An arginine on a strand, within reach of a loop aspartate, marked the site addressed on mitochondrial inner membrane protease subunit 2 from Wallemia ichthyophaga. The binder was a nanobody.

Target sequence: MKQSVKPLRFLGLLSVSYYFVHNCYSLVSIKGRSMQPSLNPDTNKLSSDILILNKWLPFSHFKHGDIIALRPPDNPNKLAIKRIIGLYGDTINDSYVDRGHCYVQGDETFHSIDSRQYGQISLGTIIGKGIAIVYPFDRLQWLH

Starting nanobody: EVQLVESGGGLVQAGGSLRLSCVASGITSDNLNMAWYRQPPGNERDWVATIYDDITVYADSVKGRFTVSRDNAKNTLYLQMNSLEPEDTATYYCWDYMRNIWGQGTLVTVSS

Predicted starting complex, target first:
Amino acid sequence: MKQSVKPLRFLGLLSVSYYFVHNCYSLVSIKGRSMQPSLNPDTNKLSSDILILNKWLPFSHFKHGDIIALRPPDNPNKLAIKRIIGLYGDTINDSYVDRGHCYVQGDETFHSIDSRQYGQISLGTIIGKGIAIVYPFDRLQWLH
Amino acid sequence: EVQLVESGGGLVQAGGSLRLSCVASGITSDNLNMAWYRQPPGNERDWVATIYDDITVYADSVKGRFTVSRDNAKNTLYLQMNSLEPEDTATYYCWDYMRNIWGQGTLVTVSS
């Protein structure tokens, strides 16, 4: 009977699982209006949407419509949240999106500085992919 | 409050054409920023085309055959599908990027 060994292996599995989750996912509070109405839809509220990001980028497949967190060229010290509009092989405004690049836009046209101003961005600037809104609780939902 | 209703699907012979509509109820105004997706039988949902502000973008598999357009006055998104192939058989969905809502889907079957 080998029943006494299972508790130690279980604790080992919990430790590995915790480390993986802790390093692969983050919670971020969304600042600003650039993704309205998708994120922070009520300009008059003081609360911000909180997202879970998937930071496991080497195994992620970016798709059209994904919401991503990135360090934008115009303000690389800040985290920006944008939507992928174009990927490799797409033509946007008669310009081809290069391999390893994407074209991003904020959902709120007038309050977003995005690829309309700075062009396509390297996928290497992406910090993570948004997977869900977790706060406020009346906005709890999966993204796409 | 906002709902998306697709229509215009059906059975069509290869080489034929269909026009899909997506009516967005409960929207009041500006440019519709929306996309068409399709889910072939037994497969994952695939991106087809996007209309976003002044940008239209198409998947390689439909480029030149499909045209996305919108009528903001009618709150309607269209997908004109020409030169249909059996591989285009799928349930077609419209998706509103800004409200993160999907329609119920409309089935398109392309027979050989």

All structures and outcomes were computed predictions, not laboratory measurements. Numbering ran sequentially along each chain, without an antibody scheme. Each round changed the template, the best binder so far.

Initially, the binder's CDR2 loop lay against target Ile85, Ile92, Gln105 and Asp107. Its CDR3 loop reached that arginine, Arg83, along with target Pro37, Ser38 and the C-terminal tail, and its framework met target His64.

Round 1 changed aspartate 53 to glycine and isoleucine 55 to valine, both in CDR2, and the predicted binding verdict was steady. Glycine gave up hydrogen bonds to target Gln105 and Thr109 and a salt bridge to Arg116. The shorter valine retained target Ile92 but no longer reached Ile85 or Tyr103. The lost contacts apparently contributed little, and the template stood.

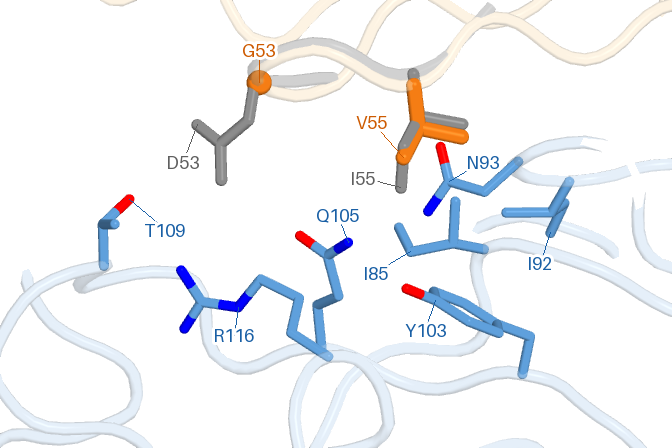
Aspartate 53 to glycine and isoleucine 55 to valine near target Ile92, Gln105 and Arg116, with old side chains gray, new ones orange and target residues blue. Only one of the repeated predictions is pictured each time, with dashes for its possible hydrogen bonds; the description keeps to bonds found in a majority of the models.

Round 2 paired isoleucine 55 to valine with asparagine 100 to glutamine in CDR3, and the modelled outcome left the complex essentially unchanged. The longer amide kept its hydrogen bonds to target Gln141 and the Trp142 backbone, added one to the His144 backbone and rested against Leu143. Losses at position 55 and elsewhere, including binder Tyr37's bond to target His64, may have offset this. Neither change was retained.

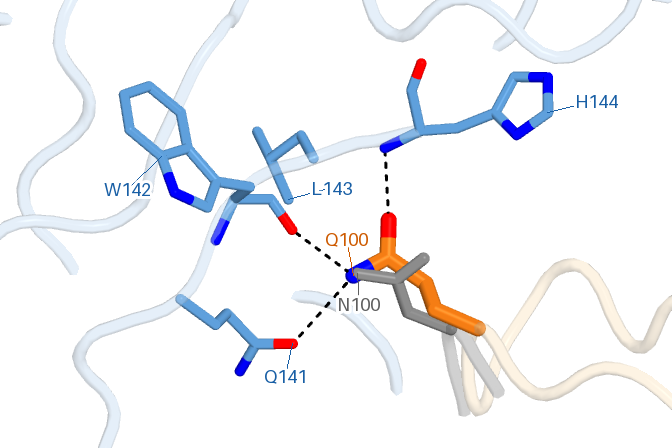
Asparagine 100 to glutamine beside target Gln141, Trp142, Leu143 and His144.

For the round 3 variant, aspartate 53 to glycine, tyrosine 97 to glutamine and methionine 98 to tyrosine, binding was expected to be weaker than the template's. Glycine again shed the aspartate's contacts. Gln97 bonded to target Asp107 but left Gly65, Tyr98 kept only target Pro37, and both lost their backbone bonds to the target. Since Gly53 had been tolerated earlier, the CDR3 changes were the likelier cause. The variant was discarded.

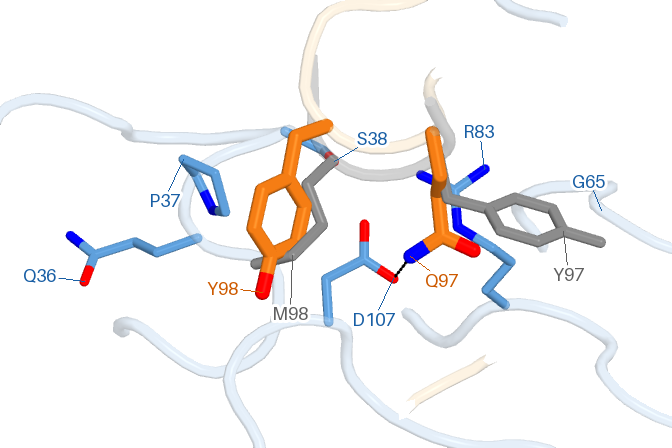
Tyrosine 97 to glutamine and methionine 98 to tyrosine near target Pro37, Ser38, Arg83 and Asp107.

With tyrosine 52 to phenylalanine and isoleucine 55 to valine in place in round 4, predicted binding rose. The CDR2 ring at 52 still lay against target Ile85, Gln105 and Asp107, but its hydrogen bonds to Gly106 and Asp107 disappeared. Burying a hydroxyl costs its bonds to water, which these partners may not have repaid. Val55 had appeared in neutral variants, suggesting phenylalanine as the contributor without isolating it. Both changes entered the template.

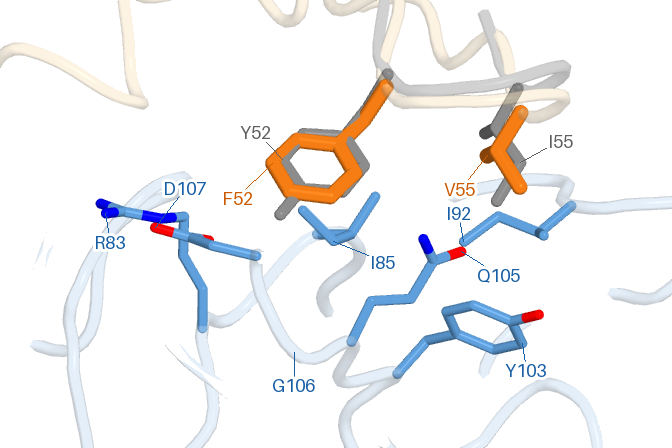
Tyrosine 52 to phenylalanine and isoleucine 55 to valine near target Ile85, Ile92, Gln105 and Asp107.

In round 5, valine 57 to alanine and tyrosine 97 to phenylalanine pushed predicted binding upward. Valine had pressed against target Asp90 and Ile92, whereas alanine only grazed the surface. Phe97 stayed against target Arg83, without tyrosine's Gly65 contact or backbone bond. Binder Val55 moved from target Ile92 to Gln105 and Arg116, and binder Asp54 gained a backbone bond to target Asn93, so the smaller residue at 57 may have let CDR2 resettle. Both changes were carried forward.

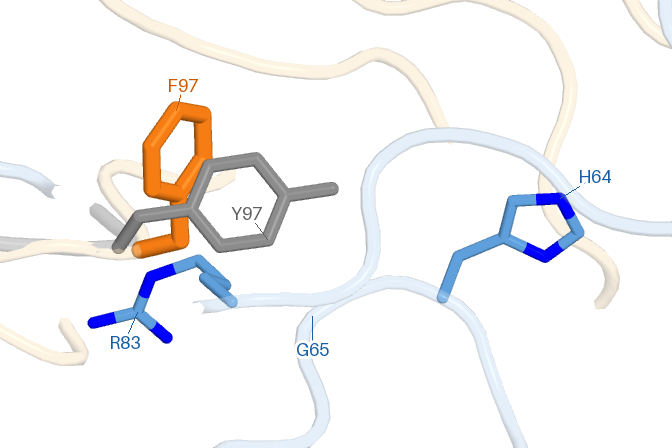
Tyrosine 97 to phenylalanine beside target His64, Gly65 and Arg83.

Round 6 changed aspartate 54 to leucine, valine 55 to proline and tyrosine 58 to phenylalanine, and the predicted verdict was much worse. Phe58 preserved a backbone pairing with target Thr91, but Pro55 lost target Arg116, and both Leu54 and binder Thr56 lost bonds to target Asn93. Proline restricts the backbone and may have distorted this stretch of CDR2, although leucine could also have contributed. The template was kept.

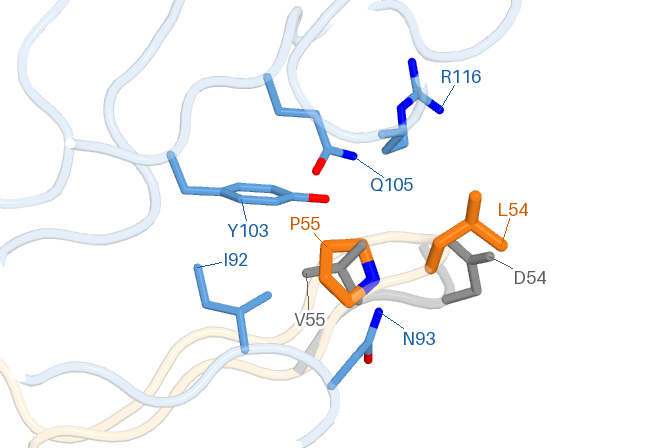
Valine 55 to proline and aspartate 54 to leucine near target Asn93, Gln105 and Arg116.

In round 7, the computed outcome of phenylalanine 97 to glutamate and asparagine 100 to tyrosine was a destabilized complex. Glutamate replaced the ring's packing against target Arg83 with a backbone hydrogen bond, and formed no salt bridge despite its complementary charge. Tyr100 leaned on target His144, which asparagine had only brushed. Arg83 seemed better served by a flat ring than by an acid, and neither change was kept.

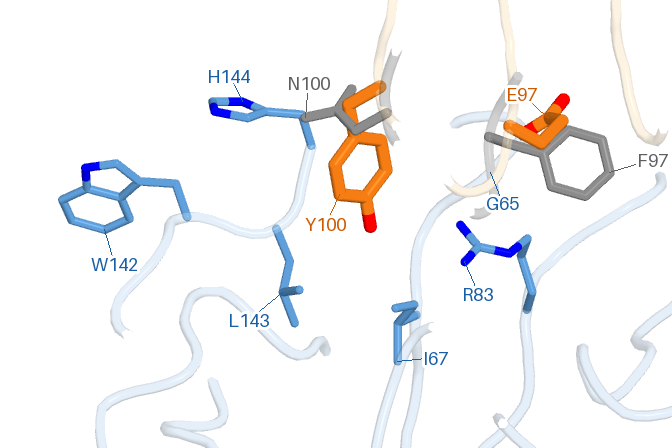
Asparagine 100 to tyrosine and phenylalanine 97 to glutamate near target Arg83 and His144.

For the round 8 variant, alanine 57 to tyrosine, tyrosine 58 to glutamine and asparagine 100 to glutamine, expected binding was far weaker than the template's. The binder could not be placed reliably, so no new contacts could be read. Ala57 had sat close to target Ile85, Thr91 and Ile92, and a tyrosine there might have crowded the adjacent pairing of binder position 58 with Thr91. This remained conjecture, and the variant was dropped.

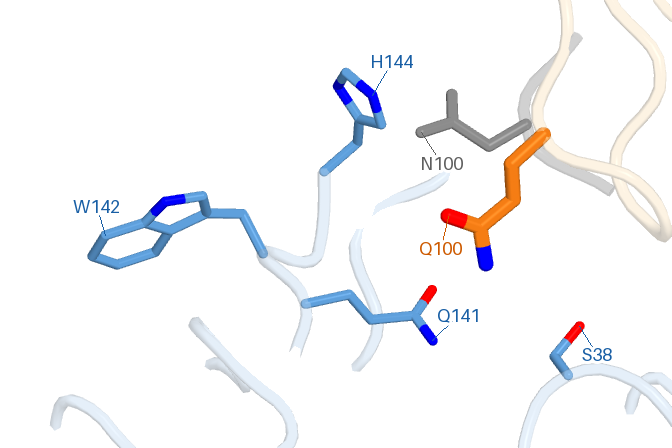
Asparagine 100 to glutamine near target Gln141, Trp142 and His144, with the variant laid onto the template's pose.

With aspartate 53 to glycine, methionine 98 to alanine and asparagine 100 to glutamine in place in round 9, modelled binding rose. Gly53 surrendered target Thr109 and Arg116, and Ala98 exchanged target Ser38 and Asp107 for Pro37. Gln100 bonded to target Gln141 and the Trp142 and His144 backbone, where the template's asparagine had made no bonds. Binder Phe52 also gained target Arg83 and a backbone bond to Gln105, and binder Asn33 bonded to the target's Asp107 backbone. Smaller side chains may have allowed closer seating while glutamine secured the tail. All three changes joined the template.

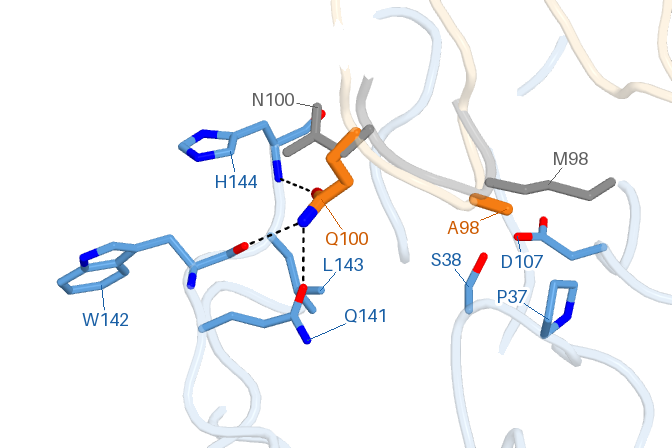
Methionine 98 to alanine and asparagine 100 to glutamine near target Pro37, Gln141, Trp142 and His144.

In round 10, phenylalanine 52 to tyrosine, valine 55 to threonine and glutamine 100 to asparagine drove predicted binding sharply downward. Tyr52 added a hydrogen bond to target Asp107, and Thr55 traded target Arg116 for a bond to Gln105. Asn100 touched target His144 but lost glutamine's bonds to the tail. The new polar contacts apparently did not compensate, and the template remained.

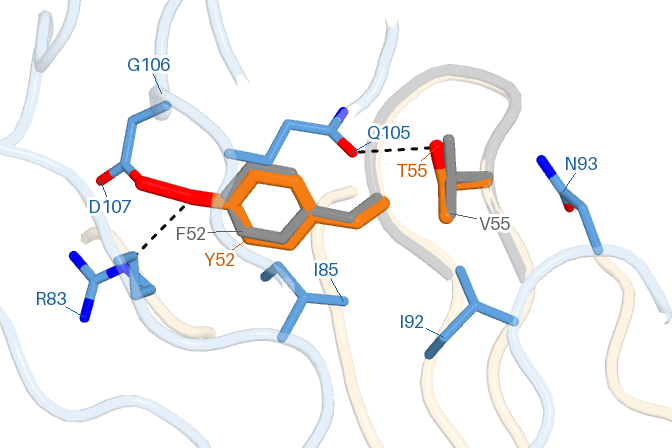
Phenylalanine 52 to tyrosine and valine 55 to threonine near target Arg83, Ile85, Gln105 and Asp107.

Round 11 changed phenylalanine 52 to tyrosine and phenylalanine 97 to tyrosine, and the predicted verdict worsened. Both rings kept their packing, and Tyr52 added bonds to target Asp107, including its backbone. The contacts alone did not explain the decline, though a cost for burying a hydroxyl would agree with rounds 4 and 10. Both phenylalanines stayed.

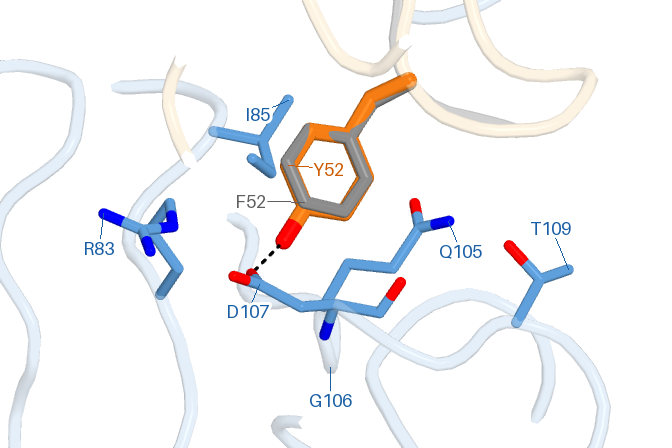
Phenylalanine 52 to tyrosine among target Arg83, Ile85, Gln105 and Asp107.

In round 12, the modelled outcome of phenylalanine 52 to arginine and phenylalanine 97 to valine was a greatly destabilized complex. Arg52 formed a salt bridge with target Asp107 but brought its positive charge close to target Arg83. Val97 kept target Arg83 and lost Gly65, while binder Gln100 came away from the target's tail. Repulsion and the loss of both rings plausibly outweighed the salt bridge, and the template was retained.

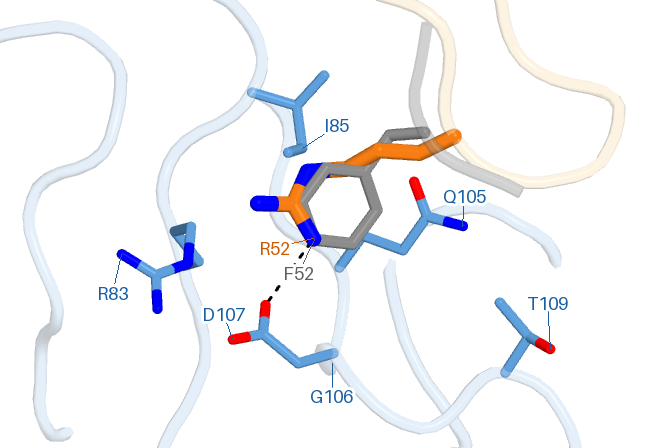
Phenylalanine 52 to arginine near target Arg83, Ile85 and Asp107.

For the round 13 variant, valine 55 to leucine, phenylalanine 97 to leucine and alanine 98 to glycine, binding was expected to be much weaker. Leu55 shifted from target Arg116 to Ile92 and Tyr103. Leu97 stayed on target Arg83 and gained a backbone bond there, but left Gly65, and Gly98 lost target Pro37. Removing a ring and a methyl group may have loosened CDR3, although no change was isolated. None was adopted.

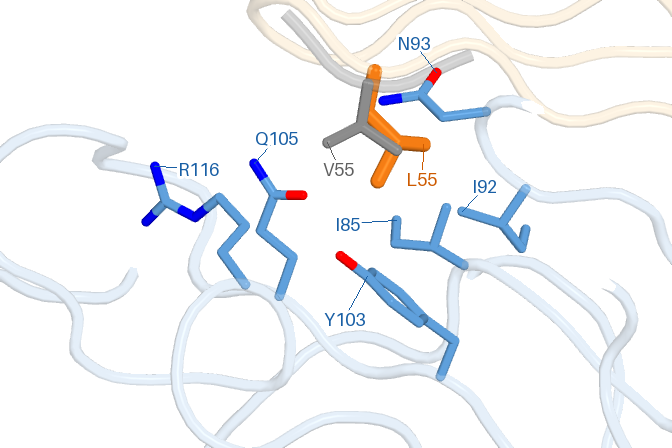
Valine 55 to leucine near target Ile92, Tyr103 and Arg116.

With asparagine 31 to glycine in CDR1 and threonine 56 to isoleucine in CDR2 in round 14, predicted binding stayed level. Asn31 had merely skimmed target Phe110, so glycine had little to lose. Ile56 lacked threonine's side-chain bond to target Asn93 but preserved the backbone bonds, which appeared to be the more important part. The template was unaltered.

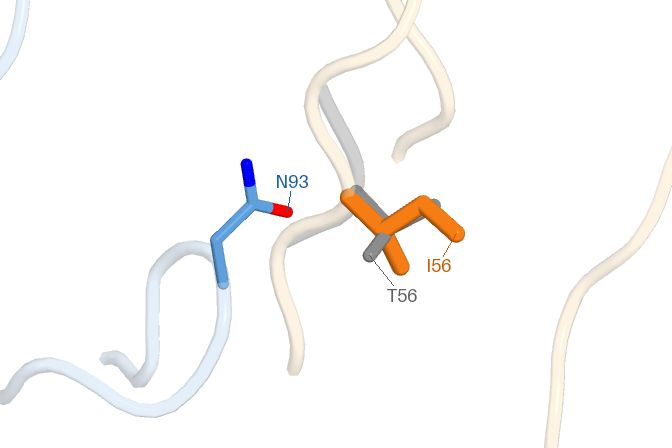
Threonine 56 to isoleucine beside target Asn93.

In round 15, asparagine 33 to histidine, threonine 56 to methionine and phenylalanine 97 to tyrosine moved predicted binding in neither direction. His33, in CDR1, kept the bond to the target's Asp107 backbone and added packing there. Met56 retained the backbone bonds to target Asn93, and Tyr97 covered target Gly65 and Arg83 as phenylalanine had. This tolerance pointed to position 52 as the likelier source of the round 11 decline. The template again stood.

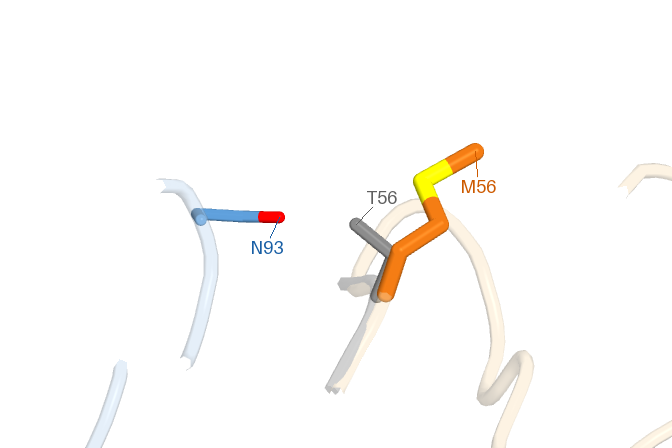
Threonine 56 to methionine beside target Asn93.

Round 16 changed alanine 98 to proline and glutamine 100 to asparagine, and the predicted verdict was worse. Pro98 kept target Pro37 and gained a backbone bond to Ser38, but Asn100 lost the bonds to target Gln141, Trp142 and His144. The shorter amide had reached the tail in the starting design, yet seemed unable to bond to it from this template, as in round 10. Both changes were rejected.

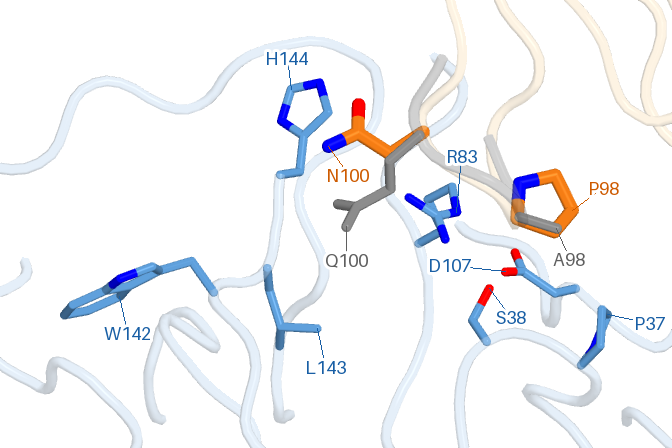
Glutamine 100 to asparagine and alanine 98 to proline near target Pro37, Ser38, Trp142 and His144.

The round 9 design was the best overall, with a confidently modelled interface and predicted binding far above that of the start. It carried Phe52, Gly53, Val55, Ala57, Phe97, Ala98 and Gln100.

Final nanobody: EVQLVESGGGLVQAGGSLRLSCVASGITSDNLNMAWYRQPPGNERDWVATIFGDVTAYADSVKGRFTVSRDNAKNTLYLQMNSLEPEDTATYYCWDFARQIWGQGTLVTVSS

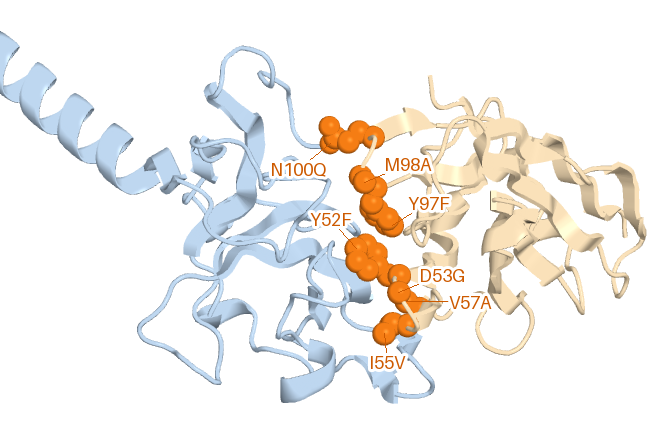
The final complex, with the target pale blue, the binder pale orange and side chains that differ from the start as orange spheres.

The predictions favored an aromatic ring on either side of target Arg83: phenylalanine at binder position 52, also covering target Ile85 and Gln105 to Asp107, and phenylalanine or tyrosine at 97, beside target Gly65. On the best template, they favored glutamine at 100 for bonding to the target's tail. Compact residues at 53, 55, 57 and 98 accompanied the gains, though none was tested alone. Binder positions 56 and 58 paired through their backbones with target Asn93 and Thr91, and 56 accepted varied side chains.

The predictions disfavored variants with a hydroxyl or positive charge at 52, a nonaromatic residue at 97, proline at 55 or a bulky ring at 57, always in combination with other changes. Added hydrogen bonds or a salt bridge to target Asp107 never came with a predicted gain when they replaced the plain ring at 52.